Nanobody variants against the bacterial UPF0367 protein ssl1972

The starting design was a nanobody (VHH) that sat across a helix and the neighbouring strands of its target, the bacterial UPF0367 protein ssl1972. All structures and binding effects described here were computed, not measured.

Target sequence: MISIDLTLKYSPMPVSVQRKEKDGAEALYQTIVTAMQGDRPQVLELTCEKQTEKKVAIMSDQISAVIVSEKDGAASAGKVPGFAALGQIVNQG

Starting nanobody: QLQLVESGGGLVQAGGSMRLSCAASRNIEFFEMGWHRQAPGKQRELVAKITLGTTYYADSVKGRFTISRDNTKNTVYLQMNSLKVEDTAVYYCAAHDLLTNGSYWGQGTQVTVSS

The two are predicted to dock like this:
């Protein structure tokens, strides 16, 4: 899972949504950056692929930073040790 | 929520050119826009897409097709040059909302390339 974290000008709590794949996360990051560069404030409605019921609405001019990061350790493919060994599921398709 | 209407399809001679248009019912600035096609008896395939000005093309159309967008008109275009009989298909406009992950499709427009 890839986290997209937004900090707000008037709130100490960051807002976070997640994407499953790097391409989707990068596209969301670039979309938010483009919205921050716009001439007029816009309401950005975001959803999260991990928490599918989560909805976030943010004014584009209230975002102070946007951060893309992979979840620590276990979030990356192949970092889960032991029981994810290749002999389990991969052989039987 | 978002409606897509394709136009510009029709009959064209091989080697010819054609421009497809896709009109969206609202602003598409934060959408990934794309064209897919489905030839008779084949699966629908991605032809081209555009995300915030970055473009992608299938190998079969690279160098011949150009995708572009005009956000002020809420319209996406597919310029198709050097058309081949193999390009004959129904062409569909597709949109993916980059913020909400919603997906939307047009009804399609027929492109027929005669030899």
């Amino acid at each position: 899972m890839i986290s997209i974290d937004l900090t707000l000008k008037y709130s100490p709590m960051p807002v976070s949504v997640q994407r499953k794949e790097k391409d989707g996360a990068e596209a969301l990051y670039q979309t938010i950056v483009t919205a921050m560069q716009g001439d007029r404030p816009q309401v950005l409605e975001l959803t999260c692929e991990k928490q599918t019921e989560k909805k976030v609405a943010i004014m584009s001019d209230q975002i102070s930073a946007v951060i893309v990061s992979e979840k620590d350790g276990a979030a990356s493919a192949g970092k889960v040790p032991g029981f994810a060994a290749l002999g389990q599921i991969v052989n039987q398709g | 929520q978002l409606q897509l209407v394709e136009s510009g399809g029709g009959l064209v001679q091989a080697g010819g050119s054609m421009r497809l248009s896709c009109a969206a019912s609202r602003n598409i600035e934060f959408f990934e826009m794309g064209w897919h096609r489905q030839a008779p008896g084949k699966q629908r395939e991605l032809v081209a897409k555009i995300t915030l000005g970055t473009t992608y093309y299938a190998d079969s159309v690279k160098g011949r097709f150009t995708i572009s967008r005009d956000n002020t008109k809420n319209t996406v275009y597919l310029q198709m040059n050097s058309l081949k009989v193999e390009d004959t298909a129904v062409y569909y406009c597709a949109a993916h909302d980059l913020l909400t992950n919603g997906s939307y499709w047009g009804q399609g427009t027929q492109v027929t390339v005669s030899s």

Numbering runs sequentially along each chain and follows no antibody scheme. In the binder's CDR1, Phe30 lay against target Thr31, Thr34 and Ala35 on the helix and reached Gln42 and Leu44 beyond it. Leu52 of CDR2 met target Gln30, and Leu98 of CDR3 met target Thr31.

Further along CDR3, Leu99 nestled among target Thr31, Leu44 and Leu46, while its backbone hydrogen-bonded to Arg19 and to the backbone of Thr47. Binder Thr100 rested against target Glu45 and Thr47, with a backbone hydrogen bond to the latter, and binder Asn101 hydrogen-bonded to target Glu49. Each trial was made from, and compared with, the best design up to that point, called the baseline.

1. E29Y/N101E greatly reduced predicted binding. Binder Glu29 had only grazed target Thr34 and Gln42, while Asn101 had bonded to target Glu49. The variant could not be placed reliably. Repulsion between the new glutamate and Glu49 is a plausible cause, but this trial did not separate the two replacements, and neither was kept.

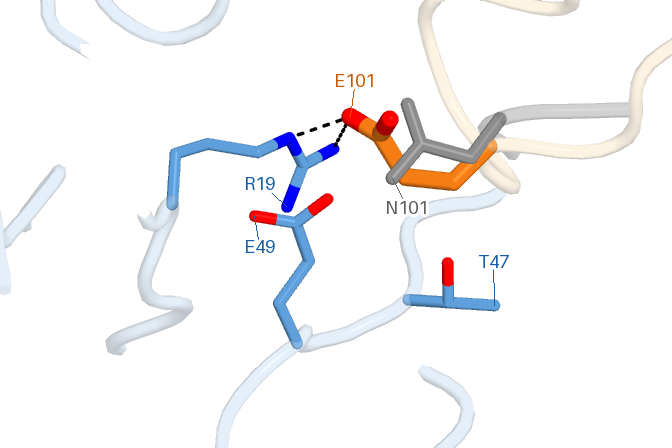
N101E is shown with the old side chain in gray, the new one in orange, and target Arg19, Thr47 and Glu49 in blue. Each close-up shows one of several predicted models, with close polar atoms joined by dashes; the description keeps to bonds found in a majority of the models.

2. With N101G, predicted affinity was lower, so asparagine stayed. Glycine has no side chain to offer target Glu49, and it may also have loosened CDR3. The modelled pose was too uncertain to confirm either idea.

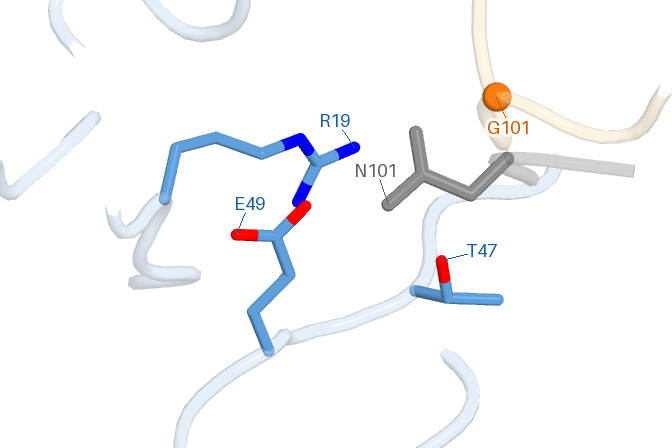
N101G is shown beside target Arg19, Thr47 and Glu49.

3. F30L left predicted binding essentially unchanged. Leucine retained the helix contacts with target Thr31, Thr34 and Ala35 but lost the ring's reach to Gln42 and Leu44. This suggests that covering the helix was the main job of this position. The baseline kept Phe30.

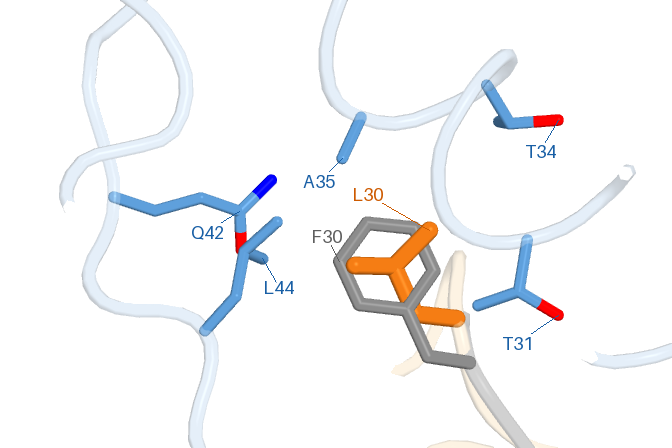
F30L appears with target Thr31, Thr34, Ala35, Gln42 and Leu44.

4. F30L/L99I was less likely to bind, by the model, and was dropped. No dependable pose emerged. Since F30L alone had been neutral, suspicion falls on Ile99 or on the combination. Isoleucine branches next to the backbone and may have fitted less well among target Thr31, Leu44 and Leu46.

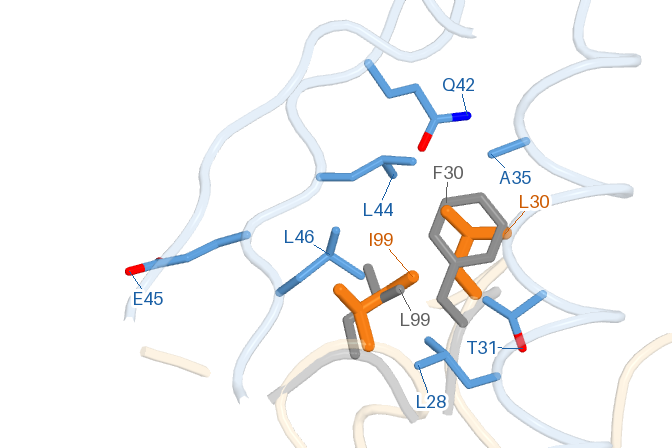
F30L/L99I is shown among target residues including Thr31, Ala35, Leu44 and Leu46.

5. N101L improved predicted binding and became the baseline. The hydrogen bond to target Glu49 gave way to packing against both Arg19 and Glu49. Although these residues end in charged groups, their stems are hydrocarbon, and covering them was probably worth more than a hydrogen bond for which water could compete.

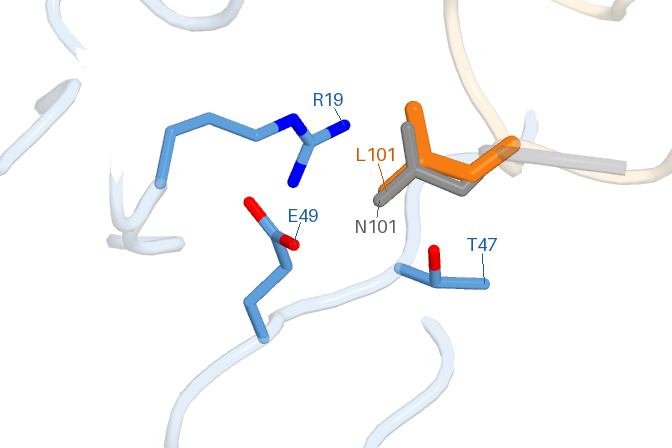
N101L appears next to target Arg19, Thr47 and Glu49.

6. F30N gave much lower predicted affinity and was discarded. The model could not settle on a placement. A small polar amide was presumably a poor substitute for a ring that had covered the nonpolar parts of target Thr31, Thr34, Ala35 and Leu44.

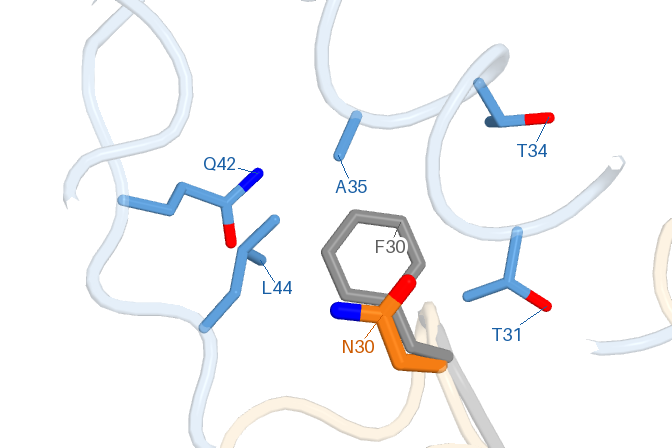
F30N is laid onto the baseline's pose, with target Thr31, Thr34, Ala35, Gln42 and Leu44.

7. After T100E, predicted binding was sharply reduced, and threonine was retained. Binder Thr100 had leaned on target Glu45 and made a backbone hydrogen bond with Thr47. The new contacts were uncertain, but a longer, negatively charged side chain could have both crowded this strand and repelled Glu45.

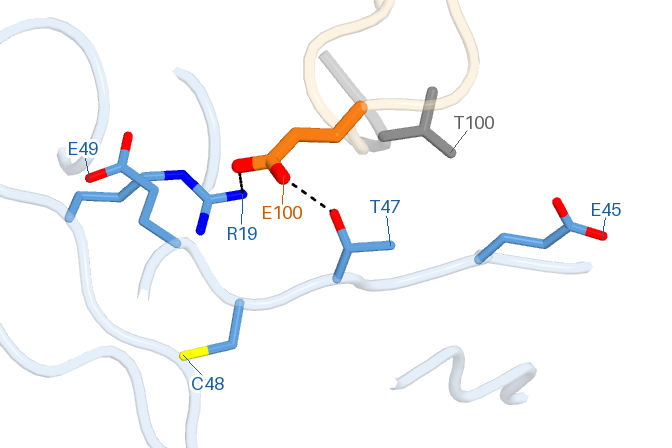
T100E is shown with target Arg19, Glu45, Thr47, Cys48 and Glu49.

8. N27E lowered predicted affinity and was not carried forward. Neither residue at this CDR1 position touched the target consistently. Binder Phe30 did lose its contact with target Leu44, hinting at a shift in the loop, but F30L had lost that contact at no evident cost. The contacts therefore leave this result unexplained.

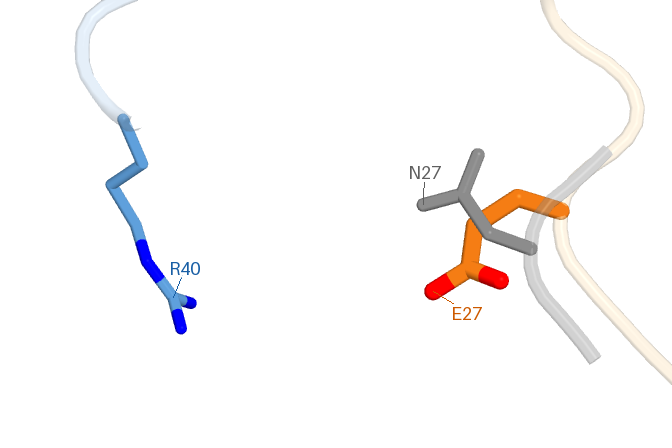
N27E is shown with target Arg40.

9. L101E made the nanobody far less likely to bind, by the model, so leucine stayed. Its packing against target Arg19 and Glu49 gave way to an uncertain pose. Glutamate might in principle have paired with Arg19, but repulsion from Glu49 and the loss of nonpolar surface apparently counted for more. This fits the suspicion raised in trial 1.

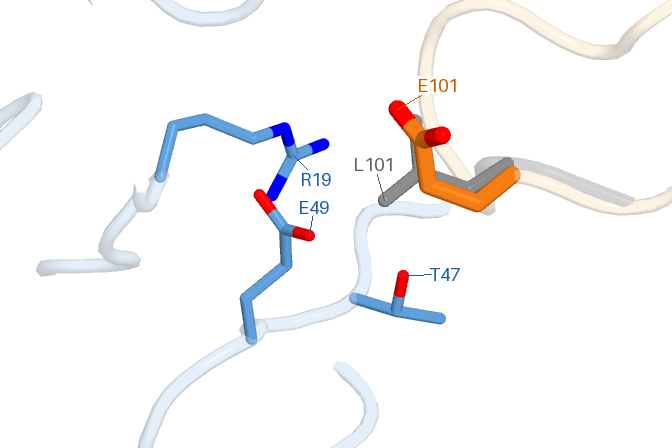
L101E is overlaid on the baseline's pose beside target Arg19, Thr47 and Glu49.

10. For L101F, predicted affinity was far lower, and the baseline stood. There was no trustworthy pose to inspect. Hydrophobicity alone was evidently not enough here, and the rigid ring may have been too bulky for the spot leucine occupied against target Arg19 and Glu49.

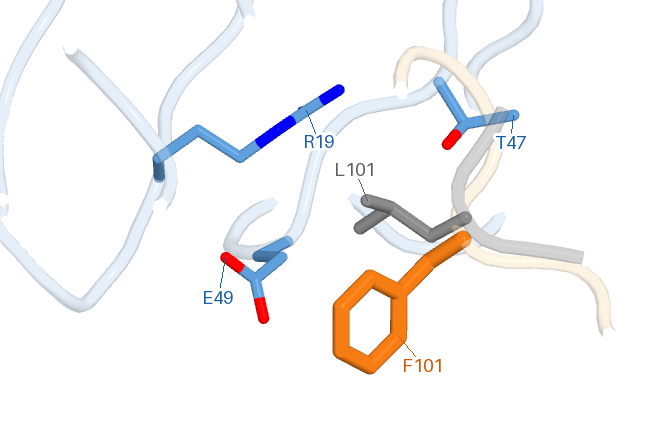
L101F is laid onto the baseline's pose near target Arg19, Thr47 and Glu49.

11. F30T strongly reduced predicted binding and was set aside. Its placement on the target was unresolved. Threonine is short and partly polar, and probably could not cover the helix around target Thr31, Thr34 and Ala35. Together with the leucine and asparagine results, this points to a need for a sizeable nonpolar side chain.

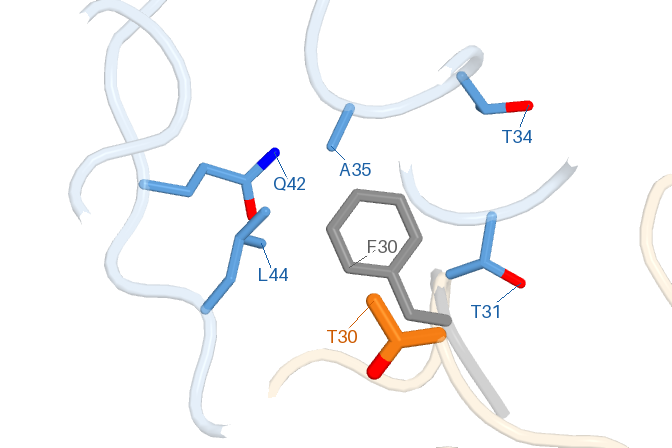
F30T is overlaid on the baseline's pose with target Thr31, Thr34, Ala35, Gln42 and Leu44.

12. With L99F, the model rated binding less likely, and leucine remained. Binder Leu99 had fitted between target Thr31, Leu44 and Leu46 while its backbone bonded to Arg19 and Thr47. A larger ring might have pushed that backbone away from its partners, though the variant gave no reliable structure to check.

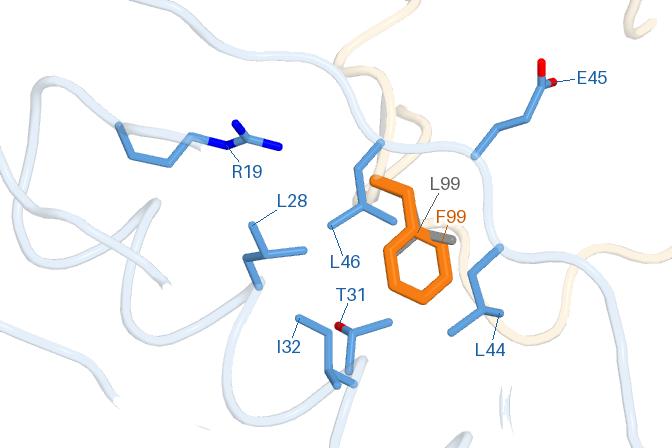
L99F appears among target residues including Arg19, Leu28, Thr31, Leu44 and Leu46.

13. L101I reduced predicted binding and was not adopted. Isoleucine touched target Arg19 and Glu49 just as leucine had, so the contacts do not account for the difference. Branching nearer the backbone may have made the fit less snug or altered the loop's preferred shape.

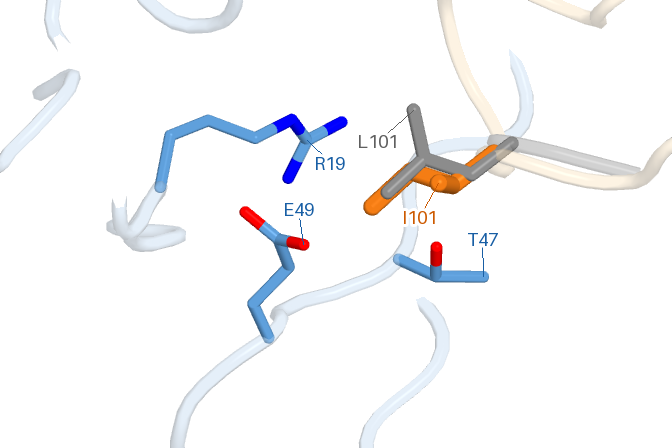
L101I is shown next to target Arg19, Thr47 and Glu49.

14. T100S gave higher predicted affinity and joined N101L in the baseline. The backbone hydrogen bond with target Thr47 persisted, while packing against Glu45 was replaced by a hydrogen bond between the two backbones. Removing threonine's methyl group probably let CDR3 settle more closely along the edge of the target strand.

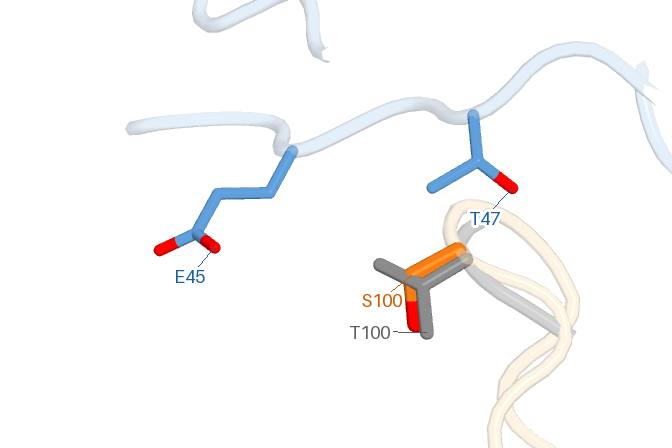
T100S is shown with target Glu45 and Thr47.

15. T51H/S100T lowered predicted affinity, and the pair was dropped. Binder Thr51 in CDR2 had made no lasting contact, whereas His51 lay against target Ala27 and hydrogen-bonded to Thr31. Binder Leu52 gained contact with target Thr34, and binder Leu98 shifted from Thr31 to Ala27, adding a backbone hydrogen bond to Arg19. However, restoring Thr100 removed the backbone bond to target Glu45. Given trial 14, that reversal probably outweighed anything histidine offered.

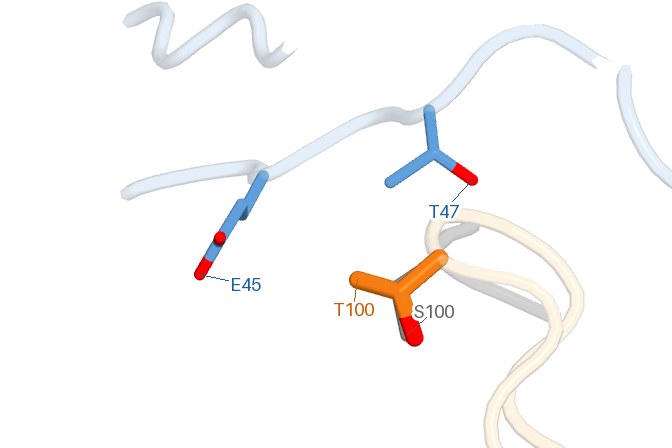
S100T appears beside target Glu45 and Thr47.

16. F30L/T51H improved predicted binding, and both replacements entered the baseline. His51 again met target Ala27 and bonded to Thr31, and binder Leu52 and Leu98 changed contacts as in trial 15, this time with Ser100 in place. Leu30 held target Thr31, Thr34 and Ala35 while giving up Gln42 and Leu44. Histidine suits this helix chemically, with a ring that can both pack and hydrogen-bond. It was never tried alone, though, and F30L had been neutral only in an earlier background, so the gain belongs to the pair.

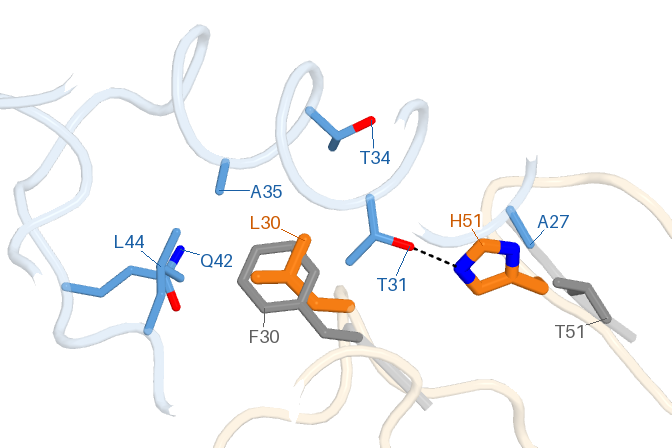
F30L/T51H is shown with target Ala27, Thr31, Thr34, Ala35, Gln42 and Leu44.

17. L99Q was much less likely to bind, by the model, and was rejected. Glutamine kept leucine's contacts with target Leu28, Thr31, Leu44 and Leu46, as well as the backbone bonds to Arg19 and Thr47, so no lost contact explains the drop. The likely cost was taking a polar amide out of water and placing it in a pocket lined mostly with leucines.

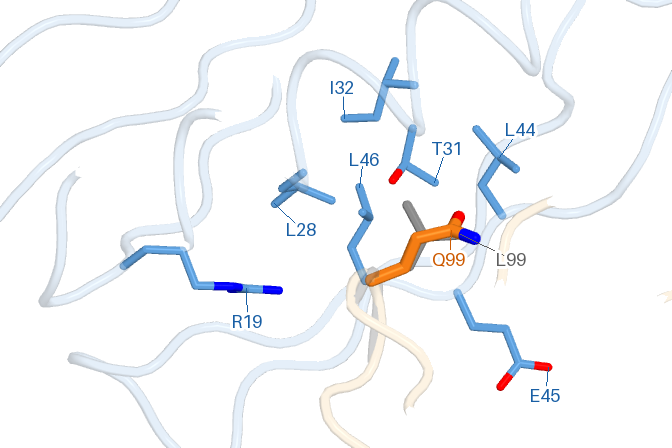
L99Q is shown among target residues including Arg19, Leu28, Thr31, Leu44 and Leu46.

The best design overall came from trial 16 and carried F30L/T51H/T100S/N101L. Its predicted binding was greatly improved over the start, and its interface was modelled with confidence.

Final nanobody: QLQLVESGGGLVQAGGSMRLSCAASRNIELFEMGWHRQAPGKQRELVAKIHLGTTYYADSVKGRFTISRDNTKNTVYLQMNSLKVEDTAVYYCAAHDLLSLGSYWGQGTQVTVSS

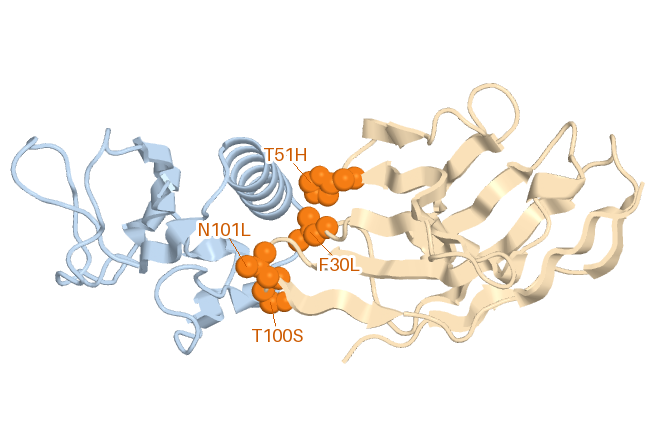
The final complex is shown with the target in pale blue, the binder in pale orange, and side chains that differ from the start as orange spheres.

For this target, the predictions favor a CDR3 that puts leucine at position 99 into the pocket formed by target Leu28, Thr31, Leu44 and Leu46. Next to it they favor a small serine at 100, allowing backbone hydrogen bonds with target Glu45 and Thr47, and leucine at 101 against target Arg19 and Glu49. Along the helix they favor a sizeable nonpolar residue at binder position 30, with the best result from Leu30 paired with His51, which reaches target Ala27 and Thr31. Binder Leu52 and Leu98 also line the helix but were never varied.

The predictions argue against small polar residues at binder position 30, glutamine at 99, glycine at 101, and glutamate at 27, 100 or 101. Shape matters even among hydrophobic residues: they prefer leucine to phenylalanine at both 99 and 101, and to isoleucine at 101 and probably at 99.